Side-chain changes in a minibinder against nickel superoxide dismutase

The binder covered a mostly helical face of nickel superoxide dismutase, where hydrophobic patches lay among charged side chains, together with a neighbouring loop. All structures and binding outcomes described here were computed, and none was measured.

Target sequence: MLSRLFAPKVKVSAHCDLPCGVYDPAQARIEAESVKAVQEKMAANDDPHFQARATVIKEQRAELAKHHVSVLWSDYFKPPHFEKYPELHQLVNDTLKALSAAKASTDPATGQKALDYIAQIDKIFWETKKA

Starting binder, 77 residues: GNEMLKKVIRRRKELHDEMLEYYKEHGVSEEKLRRARELVEEAFRRQMAIADEGDDFEKVFRVADELRRELPRVFAQ

In silico complex, binder last:
């Protein structure tokens, strides 16, 4: 990590302060919602040109969601978090697998399953901010 | 045509609005929320203008990618 700026100061407070905005499960959720929305539209529109364009978009958004989840796992969550939430490694793995399944499918249920997993990560993330 | 693209743009705007409400509920300052909302609204206006001109998903998602990069910087101090 190269930073030409002074070391950032993070205001630490149990009551109000949020992360500096580098890490955000909502970004994964927004991209996964796009996957599900595209799947739903693909089910409602059988035009071959639309199907081809929608597939490209769905797959791109799924990969972005996977990226956002992966960054949380590799950079945000630290050993104390994994100790407090012993299920967290498995949850991240299941989330990435669900996003890969949604990438490969037009069934909106696969998109919803990924969103349900992301919601669980999101809950844990915000709990780590309250402590 | 471009009505499909507009629906995608509107849905993503709705999700950003929900995200900002979630941040408000978790104590993010009104100043940061105002700045974040300005970015979300500007991205929405730009995306709708692109959709009015044609069916260019790539350009719409480039604006989305800019927003994705800029929003975290609002919350960084």
């Amino acid at each position: 990590m190269l930073s030409r700026l002074f070391a950032p100061k993070v205001k630490v407070s149990a009551h109000c302060d949020l992360p500096c905005g580098v890490y955000d499960p909502a970004q994964a959720r927004i991209e996964a919602e796009s996957v599900k929305a595209v799947q739903e539209k693909m089910a409602a529109n059988d035009d071959p040109h639309f199907q081809a364009r929608a597939t490209v978009i769905k797959e791109q958004r799924a990969e972005l969601a996977k990226h956002h989840v992966s960054v949380l796992w590799s950079d945000y969550f630290k050993p104390p978090h994994f100790e407090k939430y012993p299920e967290l490694h498995q949850l991240v793995n299941d989330t990435l697998k669900a996003l890969s399944a949604a990438k490969a499918s037009t069934d909106p249920a696969t998109g919803q399953k990924a969103l349900d997993y992301i919601a669980q990560i999101d809950k844990i993330f915000w709990e780590t901010k309250k402590a | 045509g471009n009505e499909m693209l507009k629906k995608v743009i509107r849905r993503r705007k709705e999700l950003h609005d929900e995200m900002l409400e979630y941040y408000k509920e978790h104590g993010v300052s009104e100043e940061k929320l105002r700045r974040a909302r300005e970015l979300v609204e500007e991205a929405f206006r730009r995306q709708m203008a692109i959709a009015d001109e044609g069916d260019d998903f790539e350009k719409v998602f480039r604006v989305a990618d800019e927003l994705r990069r800029e929003l975290p910087r609002v919350f960084a101090q």

Binder helix 1 laid R12, L15 and H16 against target I30, while its R11, R12 and E18 formed salt bridges with target E33, E31 and R29, respectively. Its Y22 and Y23 met target W126. From helix 3, F61 rested on target I57 and R61, and D65 paired with that arginine. Each step mutated the current lead, initially this design.

Step 1. R11Y/F75P ranked worse than the starting design. Binder R11 had paired with target E33, and F75 had grazed target P19 and C20. The variant could not be placed reliably. Tyrosine removed a complementary charge and proline probably disturbed helix 3, so either could have been responsible.

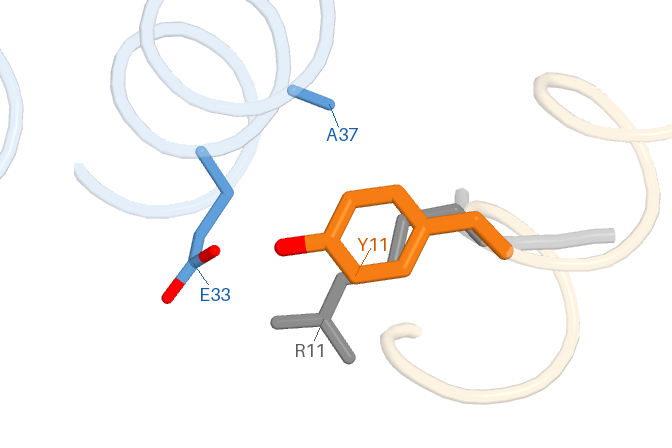
R11Y overlaid on the earlier pose near target E33 and A37, with the old side chain gray, the new one orange and target residues blue. Here and below, any dashes link polar atoms that lie close in one sampled model; some don't hold up in repeat predictions, and the text doesn't count them.

Step 2. V28M was also inferior by the score. This binder loop residue had only brushed target C16, and no dependable pose emerged with methionine. So slight a contact did not explain the loss.

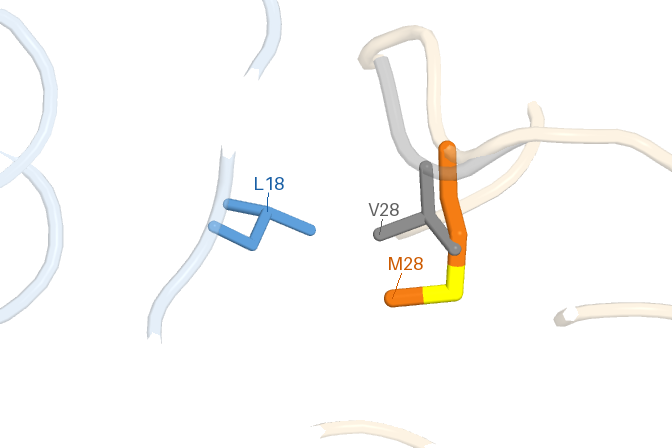
V28M overlaid on the earlier pose, beside target L18.

Step 3. V8H/F57W ranked far better and became the current lead. On helix 1, V8 had lacked a steady partner, whereas H8 lay against target S34 and A37 and hydrogen-bonded to the serine. On helix 3, F57 had skimmed target I57, whereas the broader W57 ring covered target A37, V38, K41 and F50. Binder M4, F61 and R68 also gained contacts with target E40, V38 and L64, respectively. Both mutations plausibly filled unused space, but their shares could not be separated here.

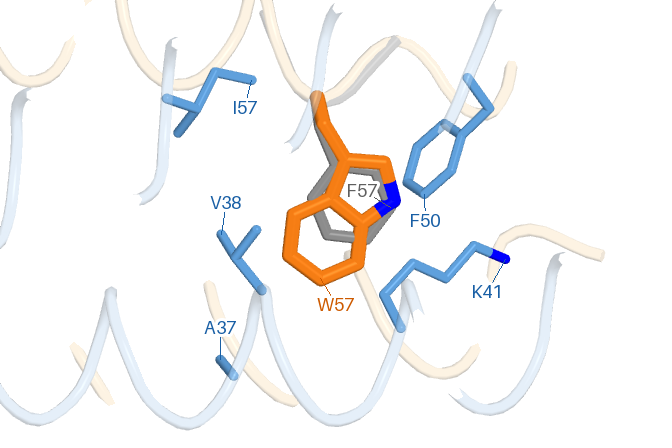
F57W with target A37, V38, K41, F50 and I57, the old binder overlaid on the new pose.

Step 4. W57Y/R68S ranked far worse than the new lead. The pose shifted, and of tryptophan's partners, tyrosine kept only target K41. Further along helix 3, serine gave up the contact with target L64. Removing a positive charge near target R61 apparently did not offset the lost packing.

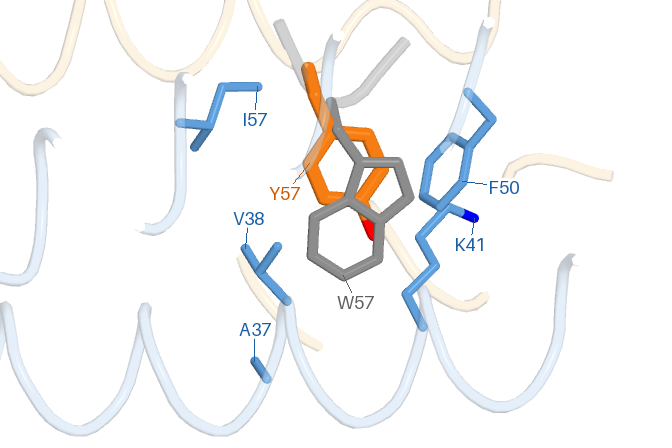
W57Y among target A37, V38, K41, F50 and I57.

Step 5. W57F/R68Y proved far inferior by the score. No trustworthy pose was obtained. Phenylalanine may have been too small to span the target patch around V38 and F50, although replacing binder R68, which had leaned on target L64, could also have mattered.

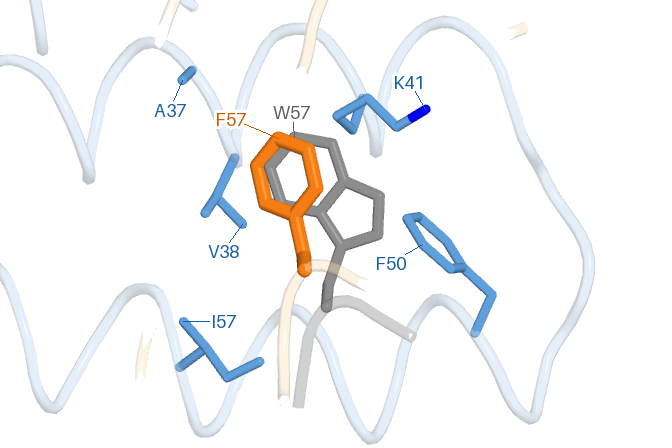
W57F with target A37, V38, K41, F50 and I57.

Step 6. With L15S/H26M, the design ranked far worse. On helix 1, L15 had nestled among target R29, I30 and E33, and H26 against target L18 and W126. The variant's placement was uncertain. Small, polar serine probably sacrificed hydrophobic coverage, though methionine may have added to the cost.

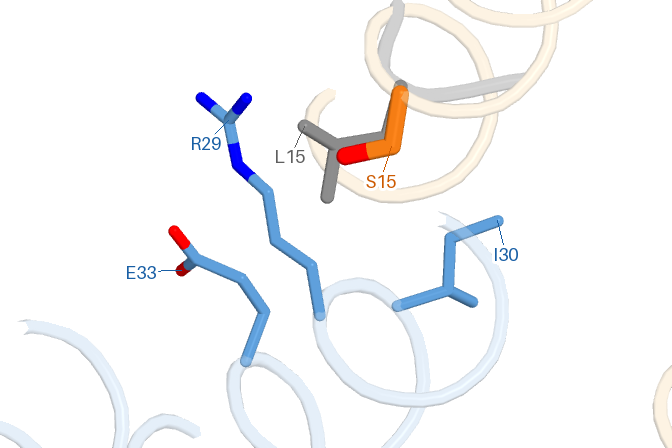
L15S overlaid on the earlier pose, facing target R29, I30 and E33.

Step 7. M19G/F61Q ranked worse. The binder adopted a different pose, in which Q61 hydrogen-bonded to target R61, replacing phenylalanine's packing against target S34, V38, I57 and R61. Binder M19 had covered target A26, while glycine hardly reached target L18 and P19. Lost nonpolar surface and a more flexible helix 1 were both plausible causes.

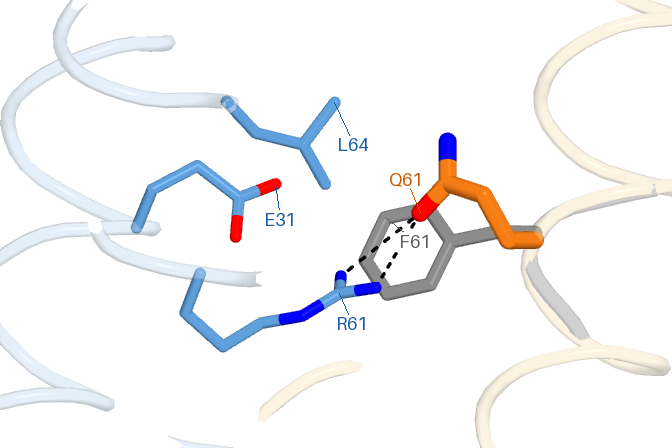
F61Q near target E31, R61 and L64, the old binder overlaid on the new pose.

Step 8. By the score, H16N/Y22F was far inferior. These helix 1 positions had touched target I30 and W126, respectively, and the variant had no reliable pose. Asparagine removed a ring and phenylalanine a hydroxyl, but the contacts did not reveal which mattered.

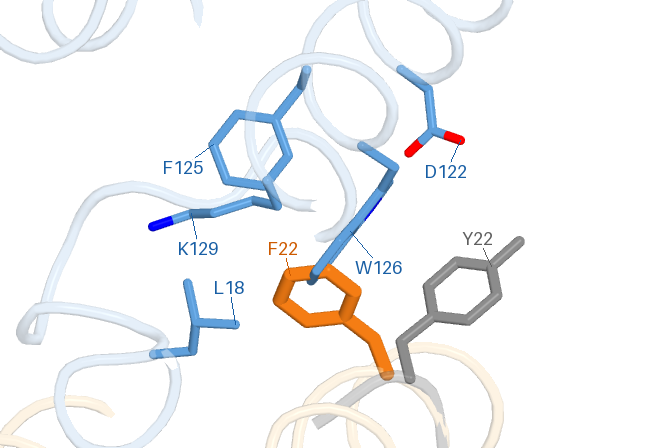
Y22F overlaid on the earlier pose, near target L18, D122, F125, W126 and K129.

Step 9. W57Y alone ranked far worse. Tryptophan's contacts with target A37, V38, K41 and F50 gave way to an unresolved pose. This isolated position 57 and suggested that aromatic character was insufficient: the patch seemed to need the size and shape of tryptophan's fused rings.

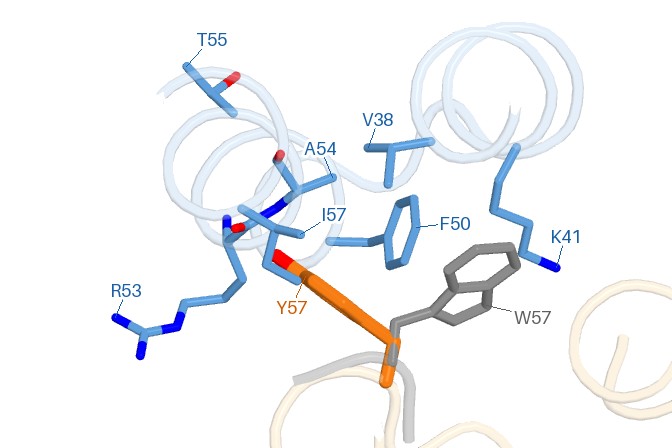
W57Y overlaid on the earlier pose, with target residues including V38, K41, F50 and I57.

Step 10. H16F/E58W was far inferior to the current lead by the score. Binder H16 had contacted target I30, and E58 on helix 3 had formed a salt bridge with target R53. In a different pose, F16 met target S74 and W58 met target V10 and K11. These contacts reflected relocation of the binder and said little about fit at the original site.

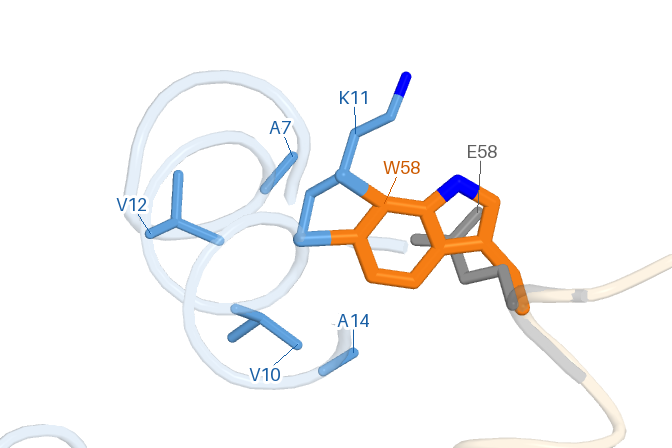
E58W near target A7, V10, K11, V12 and A14, the old binder overlaid on the new pose.

Step 11. F61Y/D65N, both on helix 3, ranked worse. Tyrosine lost contact with target V38 and hydrogen-bonded to target S34, while binder H8 lost its own bond to that serine, suggesting competition for one partner. Asparagine reduced the salt bridge with target R61 to a hydrogen bond. Either exchange could have been unfavorable.

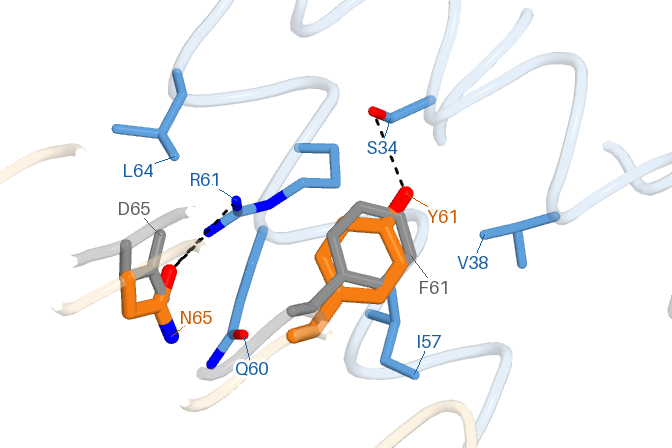
F61Y and D65N with target S34, V38, I57, Q60, R61 and L64.

Step 12. The R12Q/L15F variant ranked far worse. Binder R12 had hydrogen-bonded to target S34, despite lying near positively charged target R61, and L15 had fitted against target R29, I30 and E33. Without a credible new pose, a lost polar contact and crowding by phenylalanine remained conjectures.

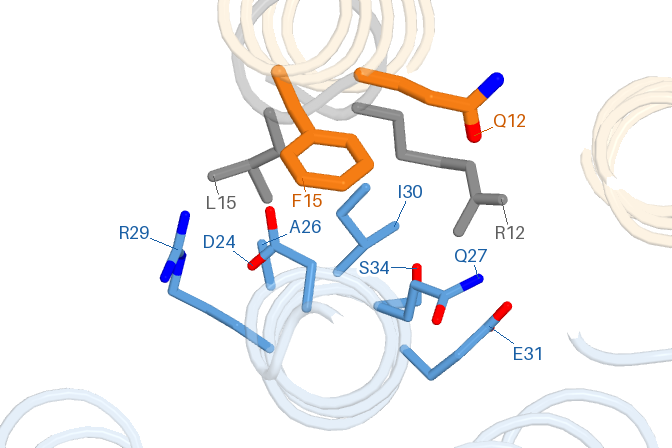
R12Q and L15F with target residues including R29, I30, E31 and S34.

Step 13. H16F on its own was far inferior by the score. The pose changed, and binder position 16 again traded target I30 for S74, so the move in step 10 had not required E58W. Histidine's compact, polar ring may have suited this spot, consistent with the asparagine variant in step 8.

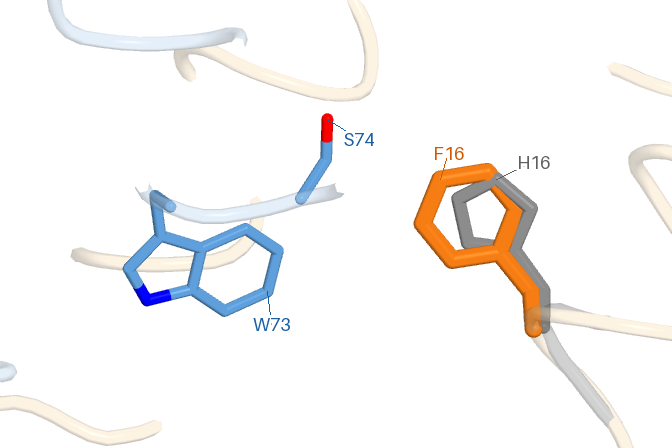
H16F beside target W73 and S74, the old binder overlaid on the new pose.

Step 14. Y22R ranked better and joined V8H/F57W in the current lead. Like tyrosine, arginine lay against target W126, where its charge might have added a cation–π attraction to the indole ring. Binder R12, H26 and F75 gained contacts with target I30, P19 and C20, respectively, while F61 lost target V38. The benefit may therefore have been spread across the interface.

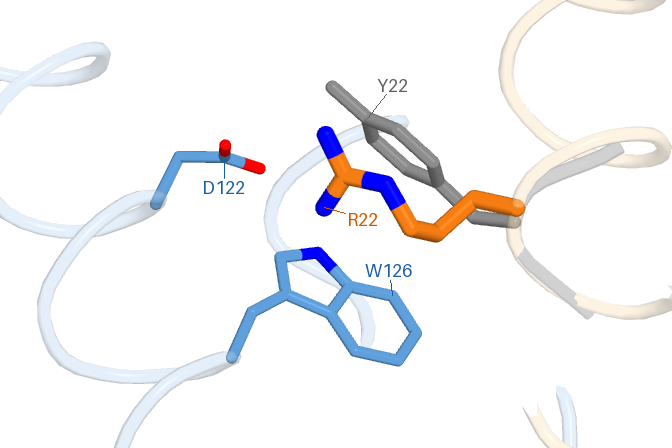
Y22R alongside target D122 and W126.

Step 15. Against this lead, E18W/D65W ranked far worse. Binder E18 and D65 had formed salt bridges with target R29 and R61, one from each contacting helix. The variant could not be positioned with confidence. Bulky, neutral rings were probably poor substitutes for carboxylates facing arginines.

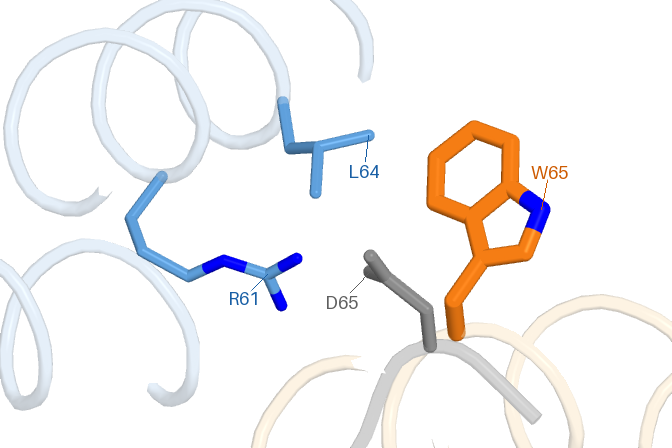
D65W next to target R61 and L64.

Step 16. W57V/D65L came out far inferior by the score. In a shifted pose, valine reached only target I57, abandoning tryptophan's patch, and leucine exchanged the salt bridge with target R61 for a glancing touch on target L64. Binder H8 lost its packing on target E33 and its hydrogen bond to S34, and R12 slipped off target I30. Changes on helix 3 thus appeared to loosen the contacts of helix 1 too.

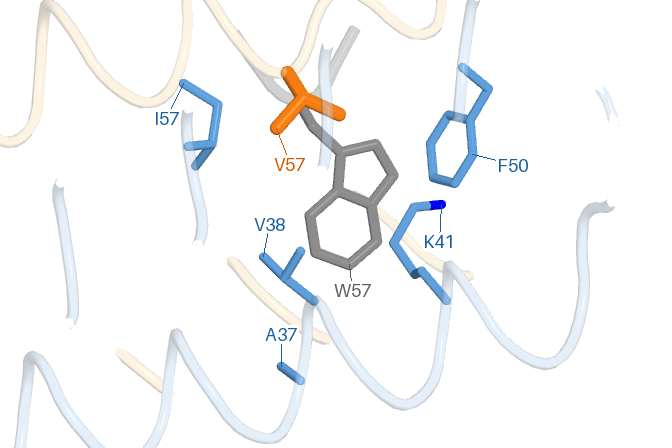
W57V amid target A37, V38, K41, F50 and I57.

The best design overall was V8H/F57W/Y22R, from step 14. It ranked far better than the start, and its interface was predicted with confidence.

Final binder: GNEMLKKHIRRRKELHDEMLERYKEHGVSEEKLRRARELVEEAFRRQMAIADEGDDWEKVFRVADELRRELPRVFAQ

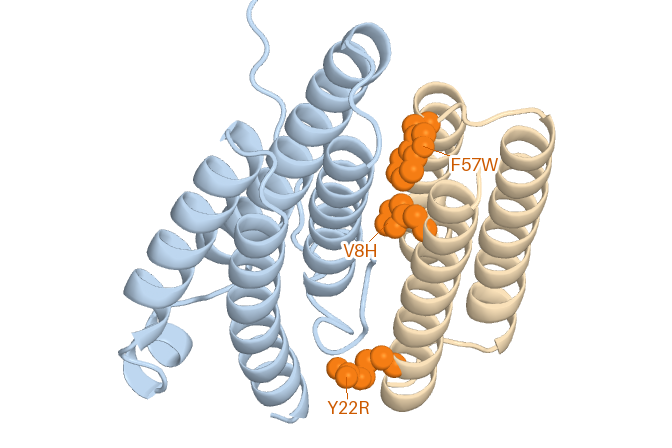
The whole final complex, with the target pale blue, the binder pale orange and the side chains of V8H, F57W and Y22R as orange spheres.

The predictions favored tryptophan at binder position 57, spanning target A37, V38, K41 and F50. On helix 1, they preferred histidine at 16 against target I30 and arginine at 22 against target W126. Single mutations supported each of these choices. Paired mutations gave less direct support to a hydrogen-bonding histidine at 8 beside target S34, leucine at 15 over target I30, and phenylalanine at 61 over target I57 and R61. They likewise suggested keeping complementary charges, with binder R11, E18, E58 and D65 facing target E33, R29, R53 and R61, respectively.

For predicted binding, the changes to avoid were a smaller side chain at binder position 57, phenylalanine at 16 and, more tentatively, polar replacements at 15 or 61 and neutral residues in place of the salt bridges.